Fitting a nanobody to a cupin domain

A binder that covers a protein's strands and loops has two kinds of chemistry to satisfy. Backbone groups that lose contact with water need new hydrogen-bond partners, while the side chains between them, nonpolar, polar or charged, need compatible neighbors. Here the target is a cupin domain-containing protein from Bacillota, and the binder is a nanobody.

Target sequence: MTNPNRNFELFKVEVKPHCEYNSDGHAPKTQEYILVARGELTIQLATGKYVLKEGDSIHFDCYLPHIFINHLDTMLEFTDIIYYL

Starting nanobody: QVQLQESGGGLVQTGGSLRLSCKASGRTSSIIAMAWSRQAPGKQREFVASISFEDGKAYYSGSVKGRFTVSRDNAKETVYLQMNDLKPEDSAVYYCAAIVELEYGRHISLKFYWGRGTQVTVSS

Backbone model:
Amino acid sequence: MTNPNRNFELFKVEVKPHCEYNSDGHAPKTQEYILVARGELTIQLATGKYVLKEGDSIHFDCYLPHIFINHLDTMLEFTDIIYYL
Amino acid sequence: QVQLQESGGGLVQTGGSLRLSCKASGRTSSIIAMAWSRQAPGKQREFVASISFEDGKAYYSGSVKGRFTVSRDNAKETVYLQMNDLKPEDSAVYYCAAIVELEYGRHISLKFYWGRGTQVTVSS
């Protein structure tokens, strides 16, 4: 059963230096918002590569495969919001 | 703002081939990539292939790699999906998407526009 007052989930994600996380995508009609809080996030999407620094954000349809990568020697922290349409 | 029309679907025997086309119209100058997805009855829509307009690089799901080829014509508004060695599990409605990049200060928005789909049916 869904929560009628919430159509999103919010995560605080931490990625250790030189680590990555693979996603094969999510259910259709979902959106993903990323806000970088600390460090530098590289996102490899099936449509291109994006490098986000602190304060940068991106929003995309999360059905696509994507990889979150921390190429730096410092901790990466970002907010990940999954919004259901 | 962007409209997509898929064509080329149909009925084909196992082992056969089809070529799908997708033509984009409207405000196409901001399209950075186009993609194909598919949905079989009772299943979620799944990624099939995409092609970047920036460098022409193509990406494929594991289930179609080596059998399907995505390509773009020189006009920039049409992409194709060549489907070879088709199997019954490839039967689905195939959807085209156009991806538009919008920037608002330090925010990047990737907006997806979807077509109506074209049916592909692979018989045993």

Structures and outcomes alike are computed, so every change in binding is a prediction rather than a measurement. Residues are numbered sequentially along each chain, without an antibody numbering scheme.

At the start, binder residues 106 to 110, in the third binding loop (CDR3), pair their backbone with the target strand at S57 and H59. CDR1 and CDR2 meet the target loop at A46 and T47, and the framework rests against target P28 and Y63 to P65. Each mutant is made from the best design so far and compared with it. All substitutions are in the binder.

1. What happens with A33Q in CDR1 and S109F in CDR3? Predicted affinity falls sharply. Binder A33 packs against target T47 and binder S109 hydrogen-bonds to target H59, but the mutant has no reliable placement. Phenylalanine cannot make the serine's side-chain bond, which may matter, although either substitution could be responsible.

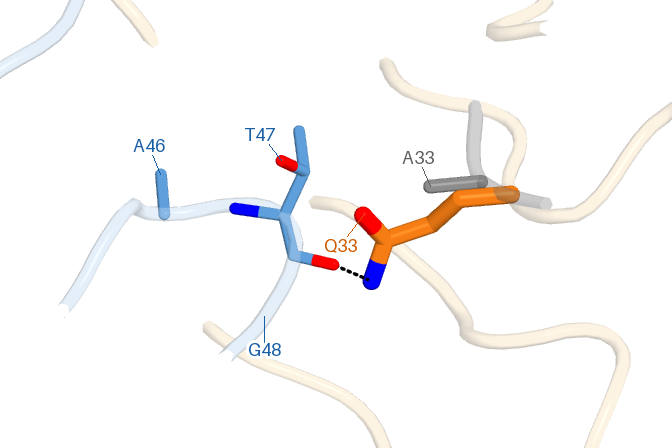
A33Q beside target A46, T47 and G48, with the old side chain gray, the new one orange and the target's residues blue. Throughout, dashed lines are the polar contacts of just the one model drawn; some don't hold up in repeat predictions, and the text doesn't count them.

2. How does the binder respond to S50H in CDR2 and F112L in CDR3? There is a large fall in predicted affinity, and the binding arrangement becomes uncertain. Binder S50 hydrogen-bonds to the backbone of target A46, while binder F112 lies against target D61, Y63 and L64. Histidine may be too bulky for the first role, or leucine too small for the second.

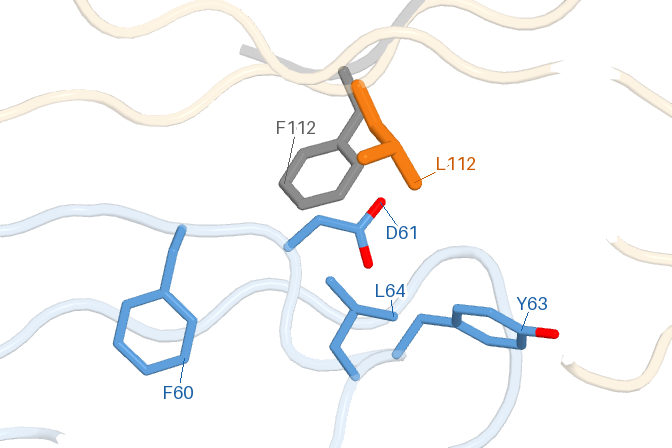
F112L near target F60, D61, Y63 and L64.

3. What do I32D in CDR1 and S109E in CDR3 do? Predicted affinity rises, and this mutant becomes the best design so far. Binder E109 keeps the hydrogen bond to target H59 and, being longer than serine, also packs against it. Binder I32 only grazes target Y50, and D32 has no lasting contact. Binder I108 also loses its packing on that tyrosine. The glutamate is the more visible explanation, but neither substitution is tested alone.

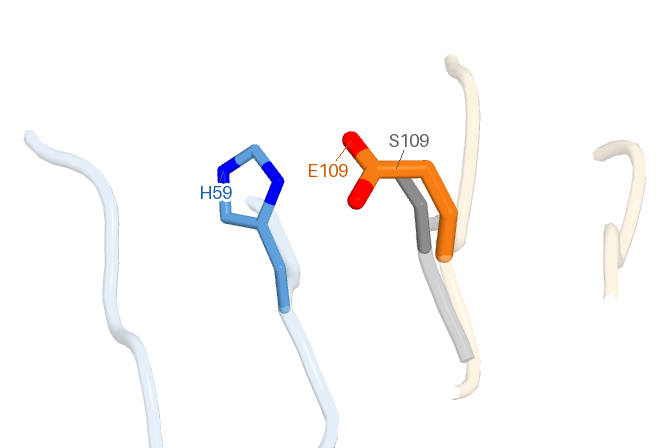
S109E beside target H59.

4. What follows from E101D and I108D, both in CDR3? Predicted affinity falls steeply, leaving no dependable model of the complex. Binder E101 rests on target Y50. Binder I108 pairs its backbone with target S57 and H59 and its side chain with target I58. A carboxylate against that isoleucine would probably be costly, since it gives up water without gaining a polar partner.

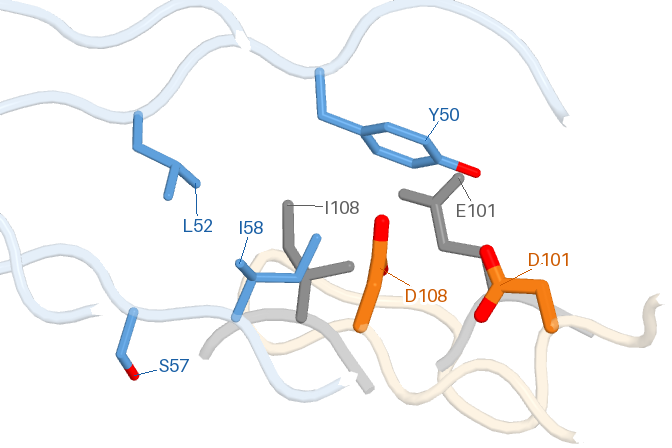
I108D and E101D near target Y50, L52, S57 and I58.

5. How do S50K in CDR2 and I99P in CDR3 fare? Predicted affinity falls. Lysine loses the serine's hydrogen bond to the target A46 backbone and merely skims target residues 47 to 50. Proline gives up the isoleucine's packing on target T47. The binder shifts: its S37 now bonds to the A46 backbone, while its F47 leaves target L64 and P65. The new contacts apparently do not repay the losses.

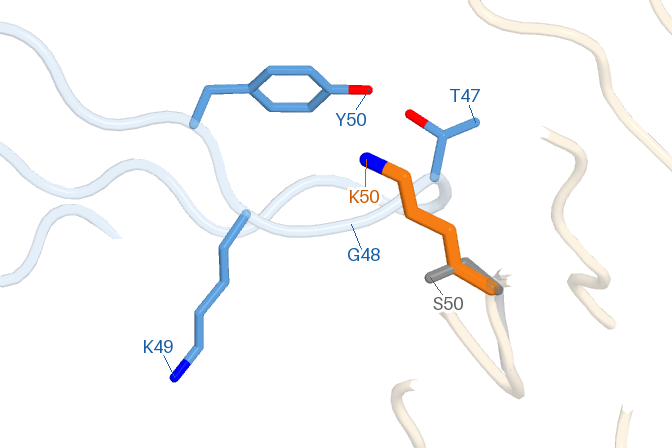
S50K near target T47, G48, K49 and Y50, with the old binder laid onto the new pose.

6. What comes of A33L in CDR1, Y59F in CDR2 and F112P in CDR3? The result is a fall in predicted affinity. Leucine reaches target A46 as well as T47, and binder I108 regains target Y50. However, binder F59 loses the tyrosine's contact with target A46, and proline only brushes target D61, where phenylalanine covers both D61 and L64. The lost packing may outweigh the gains.

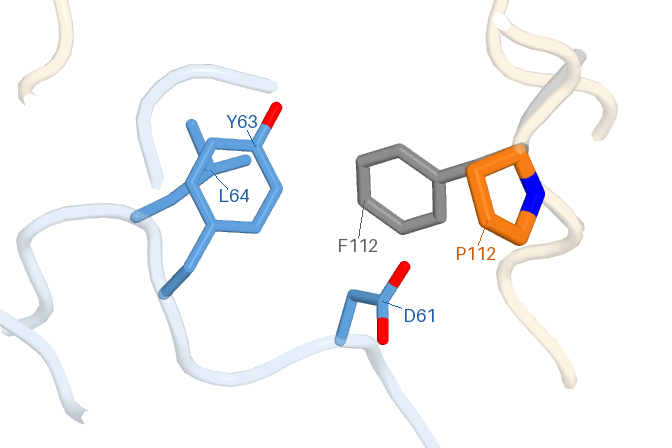
F112P near target D61, Y63 and L64.

7. What about S52A in CDR2 with L110F in CDR3? Predicted affinity holds about level, and the mutant is not kept. Alanine settles against target T47, which serine hardly reaches. Phenylalanine retains the leucine's packing on target Y50, I58 and F60 and extends to target L45, T47 and H59, but the backbone bond to H59 is no longer seen. This largely nonpolar patch seems to accept a ring, with no net benefit in this pairing.

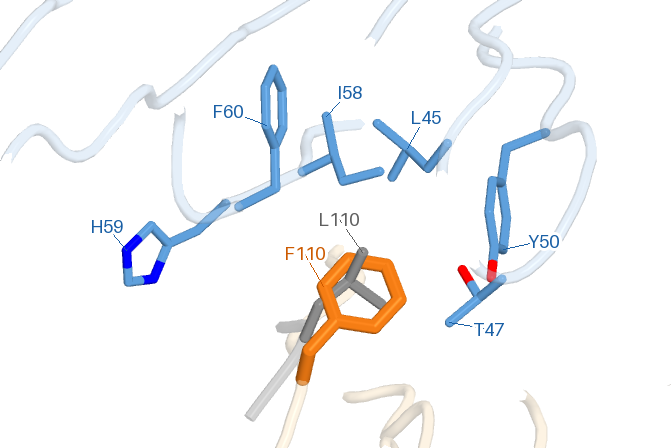
L110F among target L45, T47, Y50, I58, H59 and F60.

8. What happens when CDR3 takes R106E and L110K? Predicted affinity falls a long way, and the binder cannot be placed with confidence. Binder R106 forms a salt bridge with target D56 and a hydrogen bond to the target E54 backbone, so glutamate would face like charges. Lysine would bring a charge into the leucine's patch of target Y50, I58 and F60. Either mismatch could explain the result.

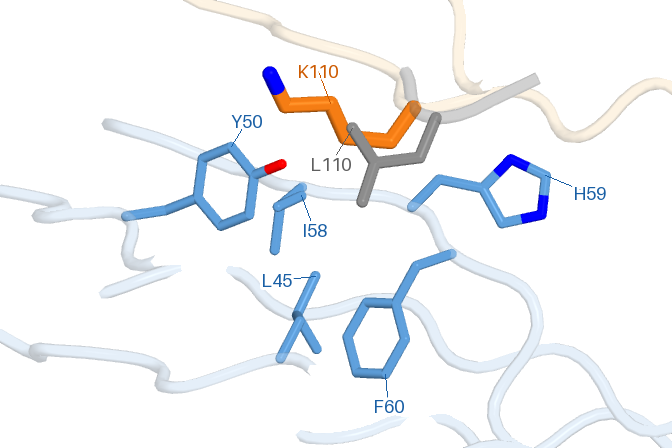
L110K near target L45, Y50, I58, H59 and F60.

9. How does the binder take A35V in CDR1 and I99N in CDR3? Predicted affinity is essentially unchanged, so the best design so far stays. Valine, like the alanine before it, only brushes the target around Y63. Asparagine loosens the isoleucine's contact with target T47, while binder I108 regains target Y50. The packing at binder position 99 may be dispensable, or its loss may be offset.

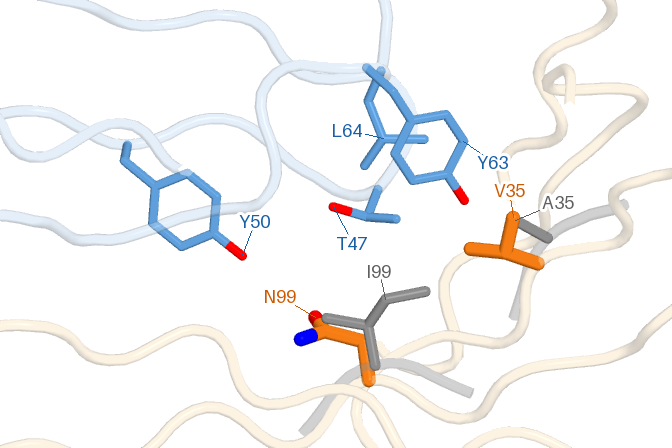
A35V and I99N near target T47, Y50, Y63 and L64.

10. What is the effect of I108D and E109S in CDR3? Again predicted affinity falls sharply, with no trustworthy pose. Serine undoes the glutamate that packs on target H59, but the starting design binds in the model with serine there. Suspicion therefore rests on aspartate replacing the isoleucine beside target I58, a substitution shared with mutant 4.

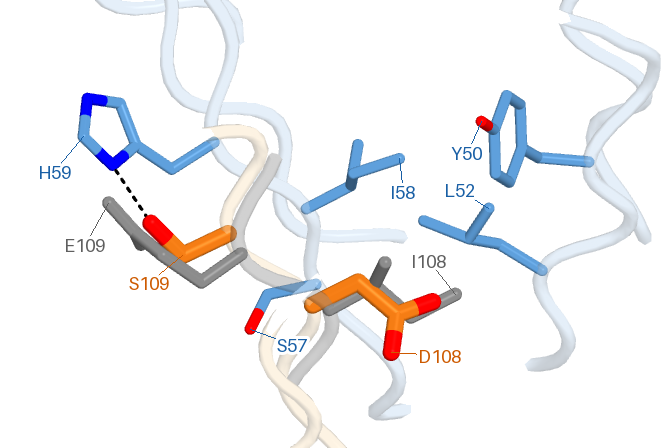
I108D and E109S near target Y50, L52, S57, I58 and H59.

11. Where do S50N in CDR2 and E101V in CDR3 lead? They lead to a fall in predicted affinity. Asparagine preserves the hydrogen bond to the target A46 backbone and adds packing there. Valine scarcely reaches target Y50, against which glutamate rests. Weaker contact with that ring is a plausible cause, though a cost from the larger asparagine cannot be excluded.

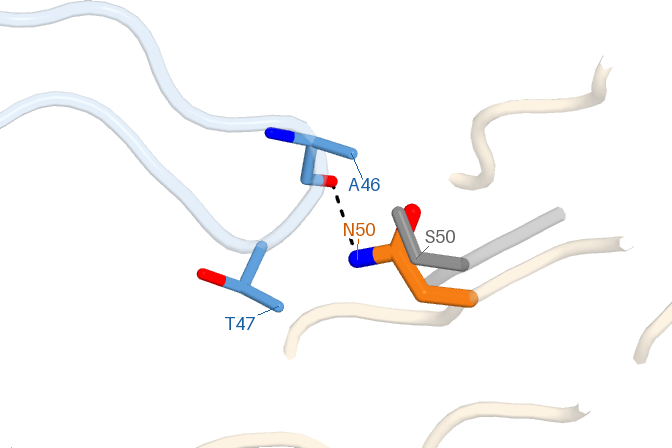
S50N beside target A46 and T47.

12. What results from S52M in CDR2 with I99L and R106D in CDR3? Predicted affinity falls heavily, and no clear docking arrangement emerges. Binder S52 and I99 both lie near target T47, and their replacements change the shape presented to it. The stronger suspect is aspartate, which would turn the arginine's salt bridge with target D56 into a repulsion, much like the glutamate of mutant 8.

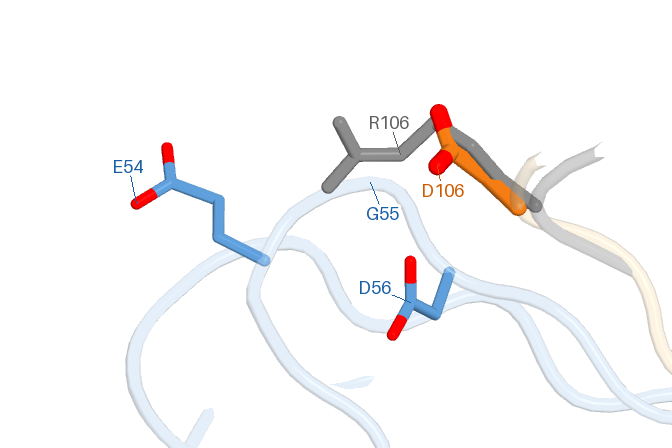
R106D near target E54, G55 and D56.

13. How do R106Q and L110I in CDR3 compare? Predicted affinity falls. Isoleucine keeps the leucine's contacts with target Y50, I58 and F60. Glutamine keeps the backbone pairing with target S57 and hydrogen-bonds to target D56, but loses the salt bridge and the bond to the target E54 backbone. This suggests that a neutral donor only partly replaces arginine, although the isoleucine's different branching may also count.

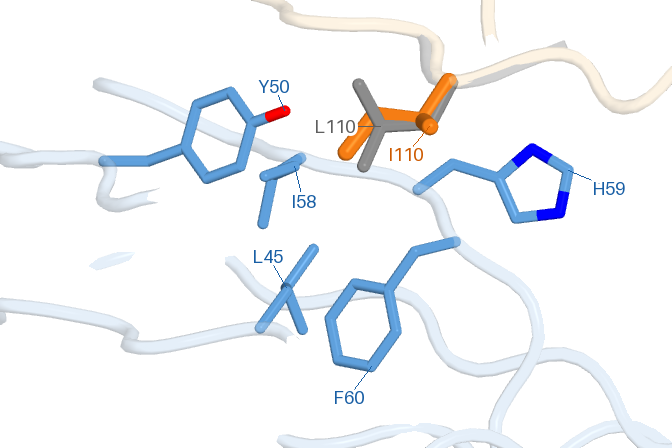
L110I among target L45, Y50, I58, H59 and F60.

14. What do A33Y in CDR1 and E103Y in CDR3 bring? Predicted affinity rises, and both substitutions carry forward. Binder Y33 keeps the alanine's packing on target T47 and adds a hydrogen bond to its backbone. Binder Y103 lightly touches target Y50, where glutamate has no stable contact. Binder I108 regains target Y50 as binder I99 leaves T47. The new backbone bond may help, but the two tyrosines are not tested separately.

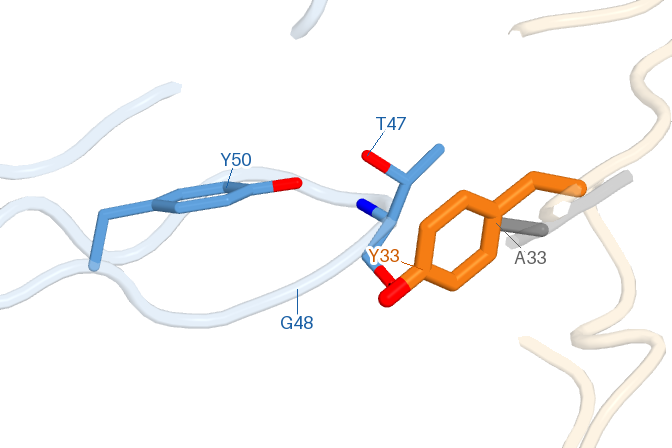
A33Y beside target T47, G48 and Y50.

15. What happens with V100I and E101P in CDR3? Predicted affinity falls. Neither residue at binder position 100 holds a contact, and proline loses the glutamate's packing and hydrogen bond with target Y50. Binder D32 picks up a bond to that tyrosine, but binder Y33 loses its bond to the target T47 backbone, and binder S37 and F47 leave target Y63. The cost may lie in this wider rearrangement.

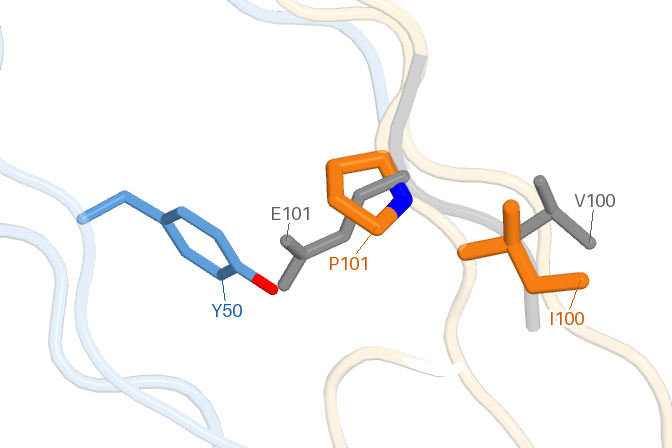
E101P and V100I with target Y50.

16. What follows from Y33G in CDR1, S52V in CDR2 and E101P in CDR3? Predicted affinity rises, making this the best design so far. Glycine replaces the tyrosine's contacts with a backbone-to-backbone hydrogen bond to target T47. Valine packs on target T47 and G48, where serine has no firm contact. Proline gives up the glutamate's hydrogen bond to target Y50 but this time packs on the ring, while binder D32 both bonds to it and packs on it. Binder S37 also bonds to target Y63. Removing the side chain at binder position 33 may let the loops nestle closer, and the effect of E101P seems to depend on its companions.

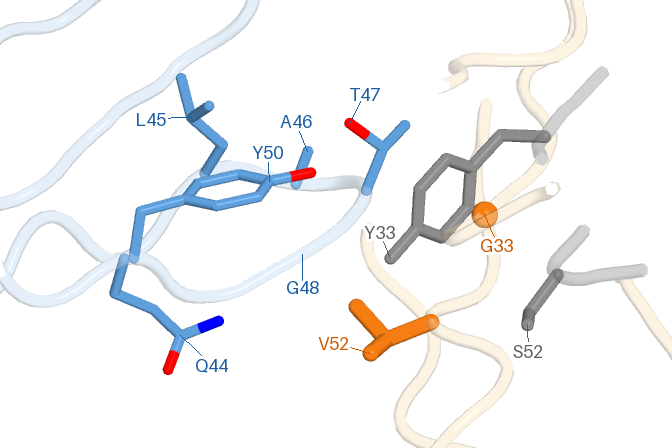
Y33G and S52V near target Q44, L45, A46, T47, G48 and Y50.

17. What comes of H107F and L110Q in CDR3? A large fall in predicted affinity follows. Phenylalanine keeps the histidine's packing on target residues 57 to 59 and reaches target Y33, but loses the hydrogen bond to target S57. Glutamine bonds to target T47 and stays on F60, yet gives up target Y50 and I58. Binder G33 also loses its backbone bond. Each substitution plausibly puts the wrong polarity in its place.

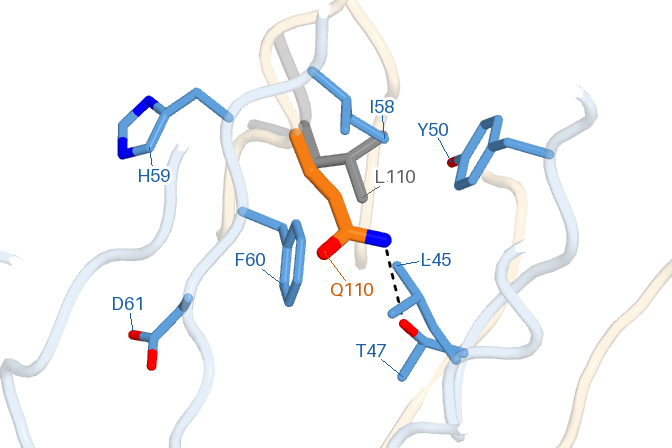
L110Q among target L45, T47, Y50, I58, H59, F60 and D61.

The best design overall is mutant 16, with predicted affinity far above that of the start and a confidently modelled interface. It carries I32D, A33G, S52V, E101P, E103Y and S109E.

Final nanobody: QVQLQESGGGLVQTGGSLRLSCKASGRTSSIDGMAWSRQAPGKQREFVASIVFEDGKAYYSGSVKGRFTVSRDNAKETVYLQMNDLKPEDSAVYYCAAIVPLYYGRHIELKFYWGRGTQVTVSS

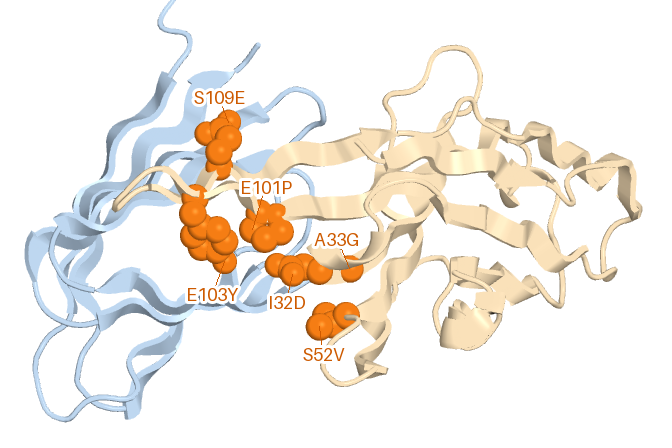
The whole final complex, with the target pale blue, the binder pale orange and the side chains that differ from the start shown as orange spheres.

The predictions favor a binder whose CDR3 pairs with the target backbone at S57 and H59 and matches the side chains along that strand. This means arginine at binder position 106 for target D56, a hydrogen-bonding histidine at 107 for target S57, and glutamate at 109 for target H59. Binder positions 108 and 110 call for nonpolar side chains against target I58, Y50 and F60.

Around the target loop at A46 to G48, the favored design has a small hydrogen-bonding serine at binder position 50, valine at 52, and a bond to the T47 backbone from position 33, which tyrosine or glycine can supply. Binder D32 and P101 together engage target Y50, while binder F47, F112 and W114 cover the target surface from D61 to P65.

The predictions argue against an acid at binder position 106 or 108, a charged or polar side chain at 110, a bulky one at 50, and a smaller one at 112. Because every mutant combines substitutions, these preferences are inferences, firmest where a pattern recurs, as at binder positions 106, 108 and 110.